# Mutating a minibinder against replication protein O

The target is replication protein O from Gammaproteobacteria.

Target sequence: MAFNRAKNNKRRTNGHFALLPYAVISSPNFRLMSGFAVKLLIQMMAQIRFRKGGETRNNGDLCVSWTLMKDQGWRSKDTLYRAREELLYYGFIEQTRQGMAMVKGKPYLYALTFLAIDECGGKLDVPETATPSGKCKEEKKRYKPPDKKNRQPSTPPTTIDR

Starting binder sequence: SSEEEMLEILKLIGKLMEKYKEEMSEEFYKNAVKQMVELLLPLMAKLDRKKAEELKEYLKKNPNATIEEIIKFMKKLLKEMMQ

Structure prediction before any mutation:
């Protein structure tokens, strides 16, 4: 059934819904992103689910844990982690729930910043929003990841000195 | 390689647009297609400016090309770069 989205877009109120707005595409931050960050962004956009009226329903419940992503063409946890940090740095995603180490099924959750945060069944650390935060519009300098030789391991080094 | 990474990105974009076509209203899908096409030029330009100009000319000559046809043309450009 075709329905006039302008009248039913109360949370996004003005009929300006766009899954990938021009301001995002044209932003300087998007042009600076690495190919890995672009890949991850698109995979996160693919997690978005829609209601019949075209509204999103799960922006805020997006997950990029290694367990989930290892079968989606990612070869290392370090590469995935760097892509996630790049998306956070440029403001294309924002954390909506803090994960808990050593607790199964409690990963960090994220929202796309060019979409409003959805309620997500009450699982988020933040409330739903009426409008996108738009953090990706704040221009950033080129992301500089840590050098490979200075990259900290996932496990702290032994502190015993010899 | 950079070309192989872009081919993977294009495959993901293709799958994403299939999902949008199934889940969005026709009005929203048409808008999403326009937005995705506008993304494809900067993506190609990240890799190679001359190939991005070829894509720009293709889009001018083919204003009614589908997203699938545009992705196919981009894959052709990437394969040329890998020779």
């Amino acid at each position: 059934m075709a329905f006039n989205r302008a009248k039913n877009n109360k949370r996004r109120t003005n009929g300006h819904f766009a899954l990938l707005p021009y301001a995002v595409i044209s932003s300087p931050n998007f042009r600076l992103m690495s190919g890995f960050a672009v890949k991850l962004l698109i995979q996160m956009m693919a997690q978005i689910r829609f209601r019949k009226g075209g509204e999103t329903r799960n922006n805020g419940d997006l997950c990029v844990s290694w367990t989930l992503m290892k079968d989606q063409g990612w070869r290392s946890k370090d590469t995935l982690y760097r892509a996630r940090e790049e998306l956070l740095y440029y403001g294309f995603i924002e954390q909506t729930r803090q994960g808990m180490a050593m607790v199964k099924g409690k990963p960090y959750l994220y929202a796309l910043t060019f979409l409003a945060i959805d309620e997500c069944g009450g699982k988020l650390d933040v409330p739903e929003t009426a409008t996108p935060s738009g953090k990706c519009k704040e221009e950033k300098k080129r992301y500089k990841p840590p050098d490979k030789k200075n990259r900290q391991p996932s496990t702290p080094p032994t502190t015993i000195d010899r | 390689s950079s070309e192989e990474e872009m081919l993977e990105i294009l495959k993901l974009i293709g799958k994403l647009m299939e999902k949008y076509k199934e889940e969005m209203s026709e009005e929203f899908y048409k808008n999403a297609v326009k937005q995705m096409v506008e993304l494809l030029l900067p993506l190609m330009a990240k890799l190679d400016r001359k190939k991005a100009e070829e894509l720009k000319e293709y889009l001018k000559k083919n204003p009614n090309a589908t997203i699938e046809e545009i992705i196919k043309f981009m894959k052709k450009l990437l394969k040329e770069m890998m020779q």

All structures and binding effects described here are predicted by computation rather than measured in a laboratory.

## 1. Q35->N

The Q35->N mutant is predicted to bind about as well as its parent, the starting design. In binder helix 2, Q35 rests against target L20 and hydrogen-bonds to its backbone. The shorter asparagine keeps the contact but loses the bond, at little apparent cost. The parent is retained.

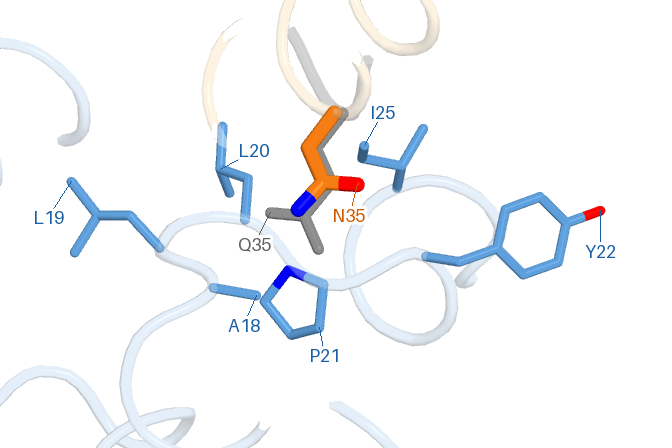
Q35->N near target L19, L20 and Y22, with the old side chain gray, the new one orange and target residues blue. Dashes in these pictures mark polar contacts in a single prediction; the text follows the consensus of the predictions, so the two can differ.

## 2. E23->W, Q35->V, K46->E

For E23->W, Q35->V and K46->E together, the predicted verdict is strongly unfavorable. No reliable complex emerges. In the parent, E23 only grazes the target, while Q35 and K46 hydrogen-bond to its backbone, K46 at target F30, R31 and M33. Valine and glutamate side chains cannot donate such bonds, a plausible but unisolated cause. The mutant is discarded.

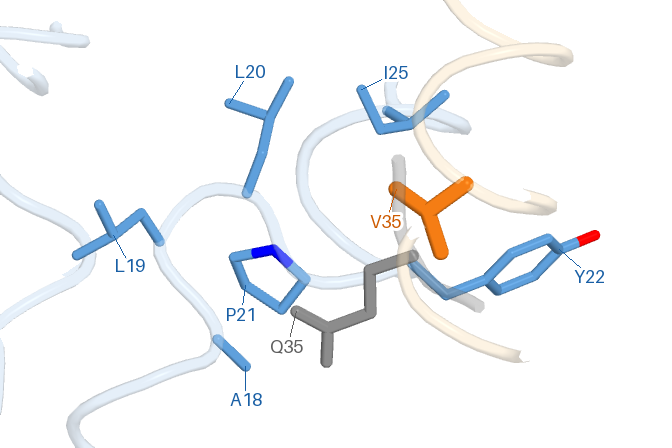
Q35->V near target L19, L20 and Y22.

## 3. E5->W, M24->F, N31->M

In short, the prediction for E5->W, M24->F and N31->M is much worse. The parent's E5 lies against target F36, its loop residue M24 meets target F50, and its N31 skims target F17 and A18. Larger nonpolar groups may crowd these sites, but the mutant cannot be placed reliably, so the cause is unresolved. The parent stands.

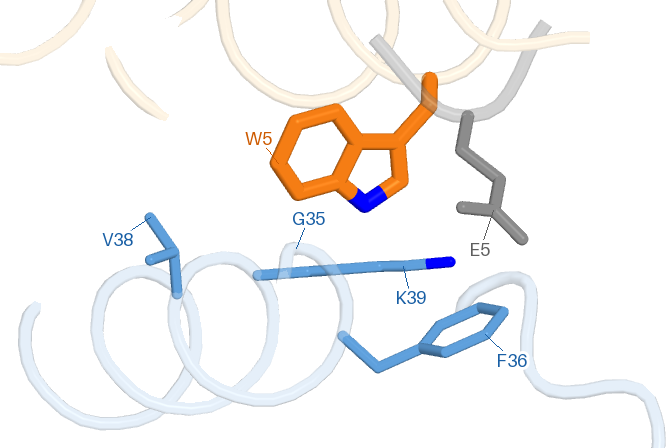
E5->W near target F36 and K39.

## 4. Y20->R

Y20->R pushes predicted binding sharply downward. The ring of Y20, in binder helix 1, lies against target L19 and F50, whereas the arginine mutant has no dependable binding geometry. A flexible, charged side chain probably suits this hydrophobic patch poorly. Tyrosine stays.

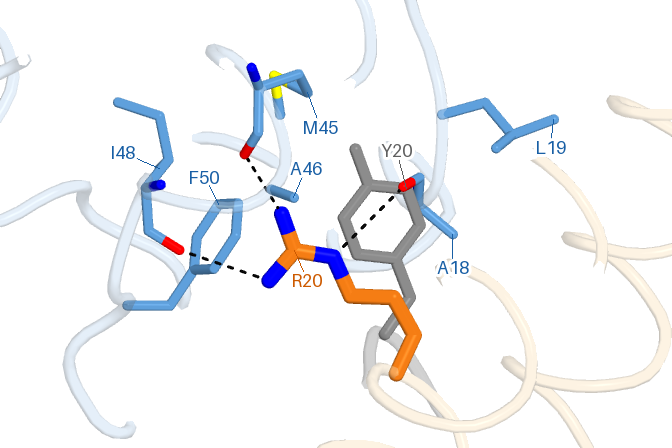
Y20->R near target L19 and F50.

## 5. P42->V

Compared with the parent, the P42->V mutant is predicted to bind far more tightly. P42, in binder helix 2, makes no lasting target contact, but valine reaches target I25 and F30. The gain probably reflects this added hydrophobic packing, and perhaps a more regular helix, since valine supplies the backbone NH that proline lacks. This mutant becomes the parent.

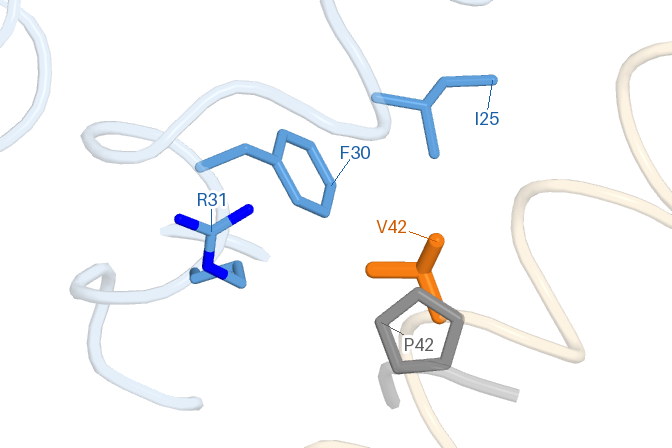
P42->V near target I25, F30 and R31.

## 6. L12->A, F28->M, Q35->N

The computed verdict on L12->A, F28->M and Q35->N is favorable. Binder L12 touches target K39 and Q43, while the smaller alanine meets target I42, as binder L16 now also does. Position 28 exchanges target R12 and G53 for F50, keeping G54. Binder N35 hydrogen-bonds to the backbone of target L20, where Q35 also reaches F17 and L19.

Smaller or more flexible side chains may seat the helices better, although no single mutation can take the credit. All three are carried into the new parent.

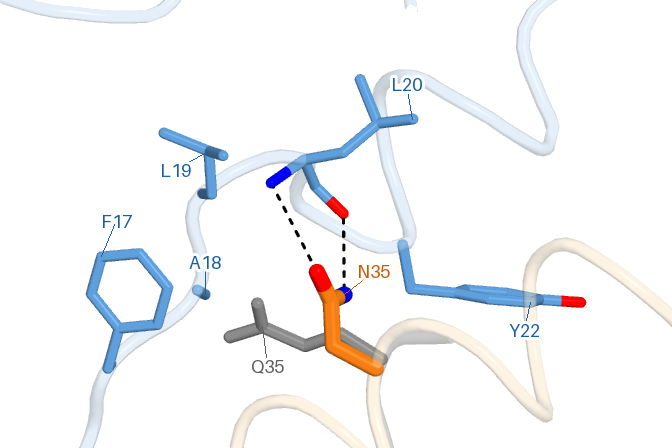
Q35->N near target F17, L19 and L20.

## 7. L16->F

In a word, the prediction for L16->F is worse. L16, in binder helix 1, fits against target I42, M45 and A46. Phenylalanine keeps these partners and adds target L19, but binder Y20 loses its own contact with that residue. The ring may intrude on its neighbor's space, so extra contact need not mean better fit. Leucine stays.

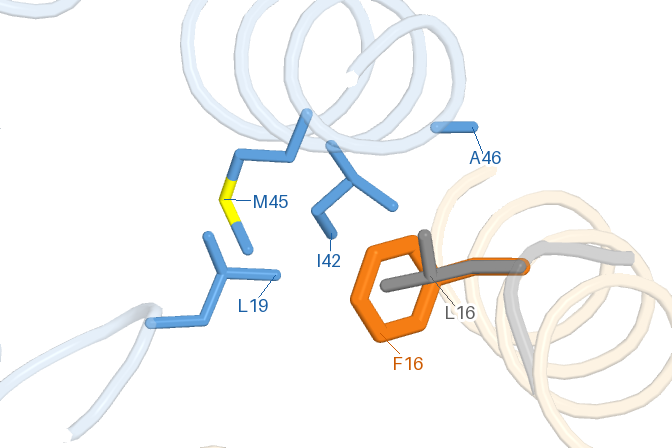
L16->F near target L19, I42, M45 and A46.

## 8. L16->Y, M24->G, E38->F

Together, L16->Y, M24->G and E38->F leave predicted binding essentially unmoved. Binder Y16 trades target I42 for L19, again at the expense of binder Y20. Glycine gives up the loop's contact with target F50, while binder F38 keeps target Y22 and adds I25. Gains and losses may cancel, but the combination cannot separate them. The parent is kept.

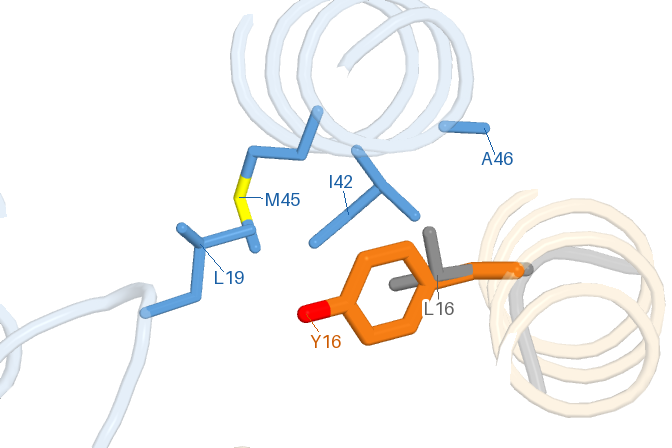
L16->Y near target L19, I42, M45 and A46.

## 9. L16->F, Y20->F, N35->D

The mutant with L16->F, Y20->F and N35->D is predicted to bind more weakly than the parent. Binder F16 reaches target L19 but leaves I42, and binder F20 retains only target F50. At binder position 35, the backbone hydrogen bond shifts from target L20 to L19. Because L16->F is unfavorable alone, the other mutations need not be responsible. None is adopted.

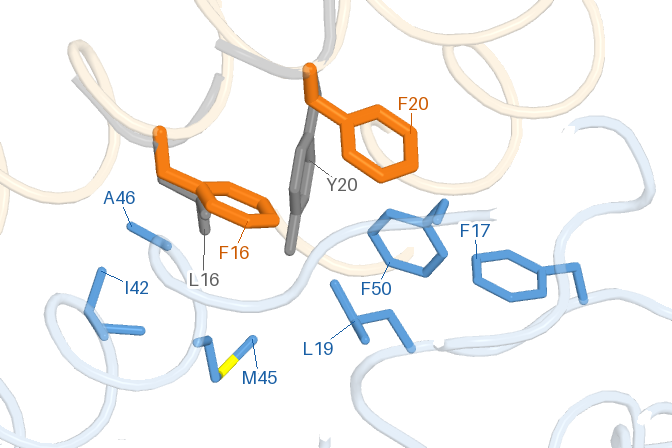
L16->F and Y20->F near target L19, I42, M45 and F50.

## 10. I9->K, M36->L, L39->N

For I9->K, M36->L and L39->N, the modelled verdict is heavily unfavorable. No trustworthy complex is found. In the parent, I9 lies against target G35, V38 and K39, and L39 against target L20, I25 and F30, while M36 just brushes target M45. Putting charged or polar groups at two hydrophobic anchors is the likely cause, though neither is tested alone here. The parent remains.

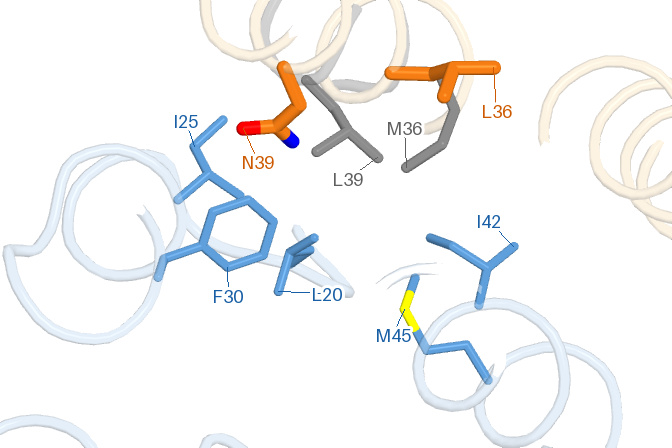
L39->N and M36->L laid onto the parent's pose, near target L20, I25, F30 and M45.

## 11. L16->Y

Summed up, L16->Y alone is predicted to be worse. Tyrosine keeps target M45 and A46 but exchanges I42 for L19. As with phenylalanine, the ring seems to fit less well than leucine, although the accompanying mutations in mutant 8 apparently mask the cost. Leucine is retained.

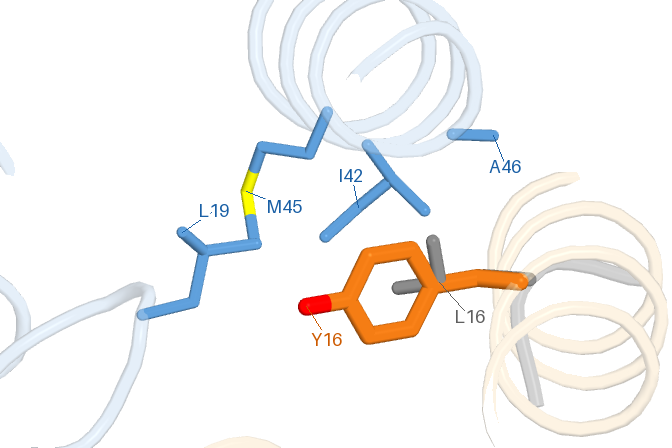
L16->Y near target L19, I42, M45 and A46.

## 12. M24->G

M24->G drives predicted binding downward. Removing this loop side chain abolishes its contact with target F50, and binder L39 also loses target L20. Lost packing and a more flexible loop could both contribute, despite a new contact between binder M28 and target F17. Methionine stays.

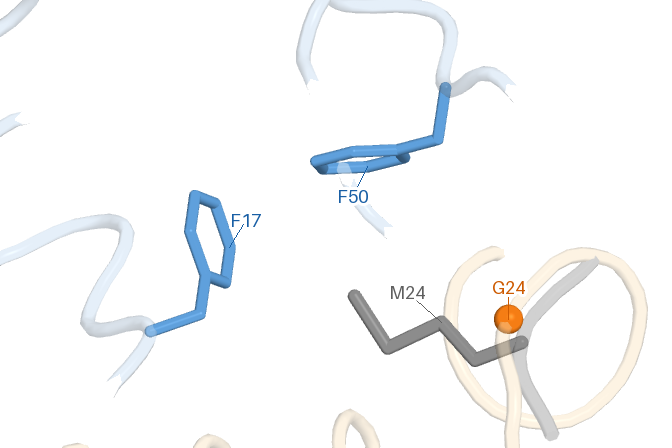
M24->G near target F17 and F50.

## 13. A12->L, V42->L, L43->R

Against the parent, the mutant with A12->L, V42->L and L43->R is expected to bind far more weakly. Binder L12 returns to target K39 and Q43, leaving I42. Binder L42 moves from target I25 to F30 and R31. Binder R43, replacing a marginally engaged leucine, touches target V38 and hydrogen-bonds to the backbone of M33.

Added bulk may unseat the helices despite the new bond, but the individual effects are unknown. All three mutations are dropped.

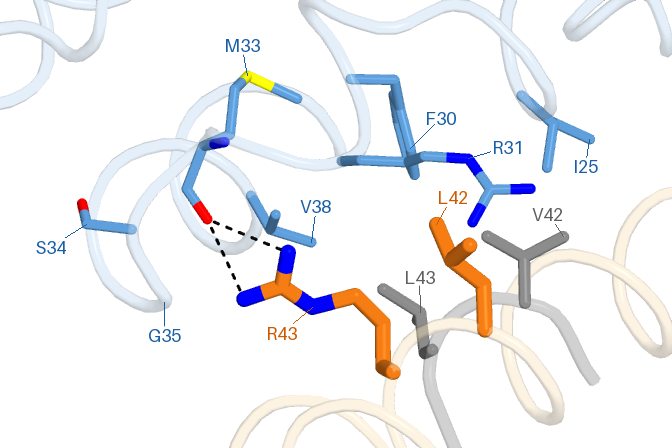
L43->R and V42->L near target I25, F30, M33 and V38.

## 14. E38->F

The predicted verdict on E38->F is neutral. In binder helix 2, E38 touches target Y22, and phenylalanine extends the contact to target I25 without evident benefit. The parent is kept.

With L16->Y and M24->G each unfavorable alone, this result suggests that the effects in mutant 8 are not simply additive. The contacts do not explain why.

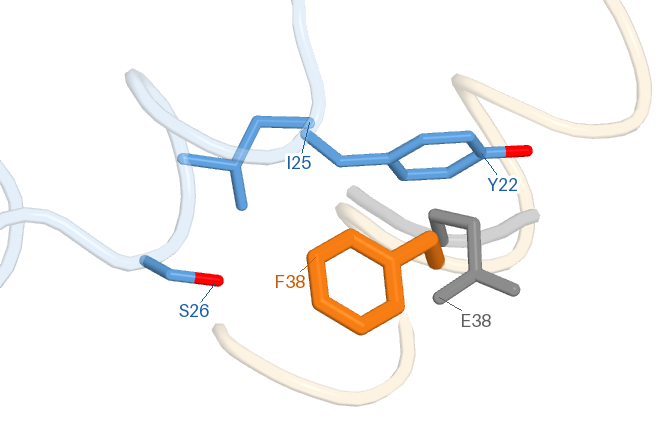
E38->F near target Y22 and I25.

## 15. E27->R, N31->Q, E38->R

In a word, E27->R, N31->Q and E38->R together are predicted to be neutral. Binder position 27 has no lasting target contact before or after, position 31 remains marginal near target F17, and R38 meets target Y22 as glutamate does. These positions are probably peripheral enough to tolerate even charge reversal. The parent is unchanged.

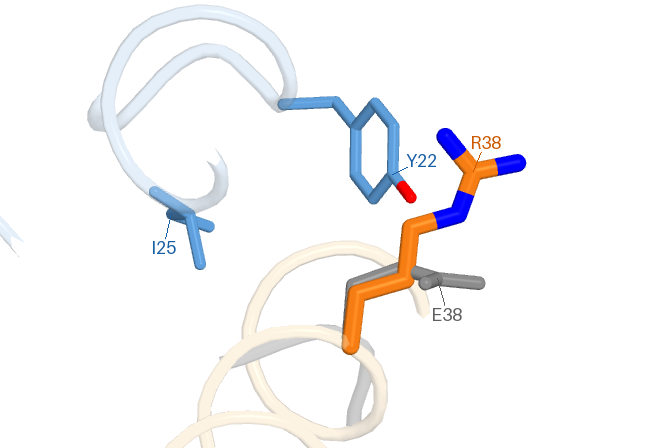
E38->R near target Y22 and I25.

## 16. L39->R

L39->R sends predicted binding steeply downward. Binder L39 nestles among target L20, I25 and F30, but with arginine no reliable complex emerges. This hydrophobic site probably cannot accommodate a long, charged side chain, consistent with the loss in the mutant containing L39->N. Leucine stays.

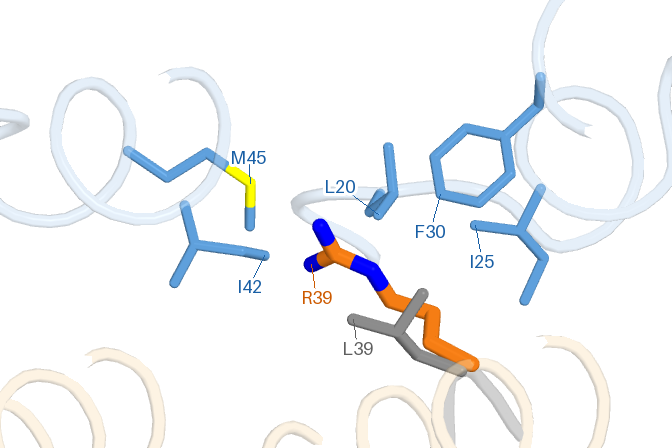
L39->R laid onto the parent's pose, near target L20, I25 and F30.

## The resulting design

The best design is mutant 6, which carries L12->A, F28->M, Q35->N and P42->V. Its interface is modelled with confidence, and it is predicted to bind far better than the starting design.

Final binder sequence: SSEEEMLEILKAIGKLMEKYKEEMSEEMYKNAVKNMVELLLVLMAKLDRKKAEELKEYLKKNPNATIEEIIKFMKKLLKEMMQ

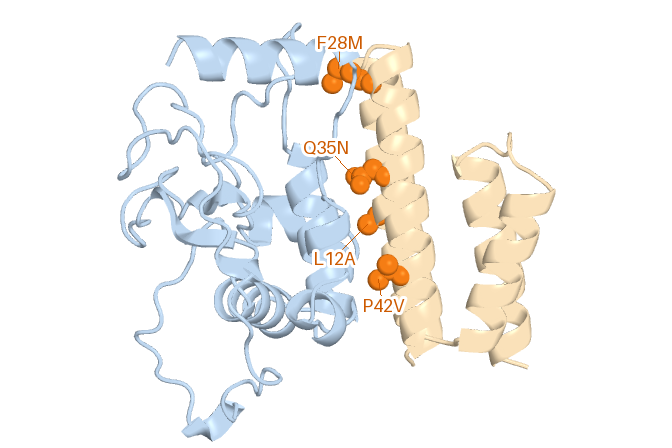
The whole final complex, with the target pale blue, the binder pale orange and side chains that differ from the start as orange spheres.

## What the predictions favor

The predictions favor a hydrophobic binder face with closely matched side-chain sizes. On helix 1, binder I9, A12, I13 and L16 cover the target helix from G35 to A46, with leucine preferred over aromatic rings at position 16. Binder Y20 supplies a ring for target L19 and F50, and the methionines at binder positions 24 and 28 also meet F50. On helix 2, binder L39 occupies the patch formed by target L20, I25 and F30, with V42 alongside.

Polar residues complete the modelled interface. Binder N35 and K46 hydrogen-bond to the target backbone, and binder E8 and E23 form salt bridges with target K39 and R49, though their individual value is not established. Binder positions 27, 31 and 38 appear tolerant.

The predictions argue against arginine at binder positions 20 and 39, proline at 42, glycine alone at 24, and enlarging positions 12, 42 and 43 together. On this target, fit appears to matter more than added contact.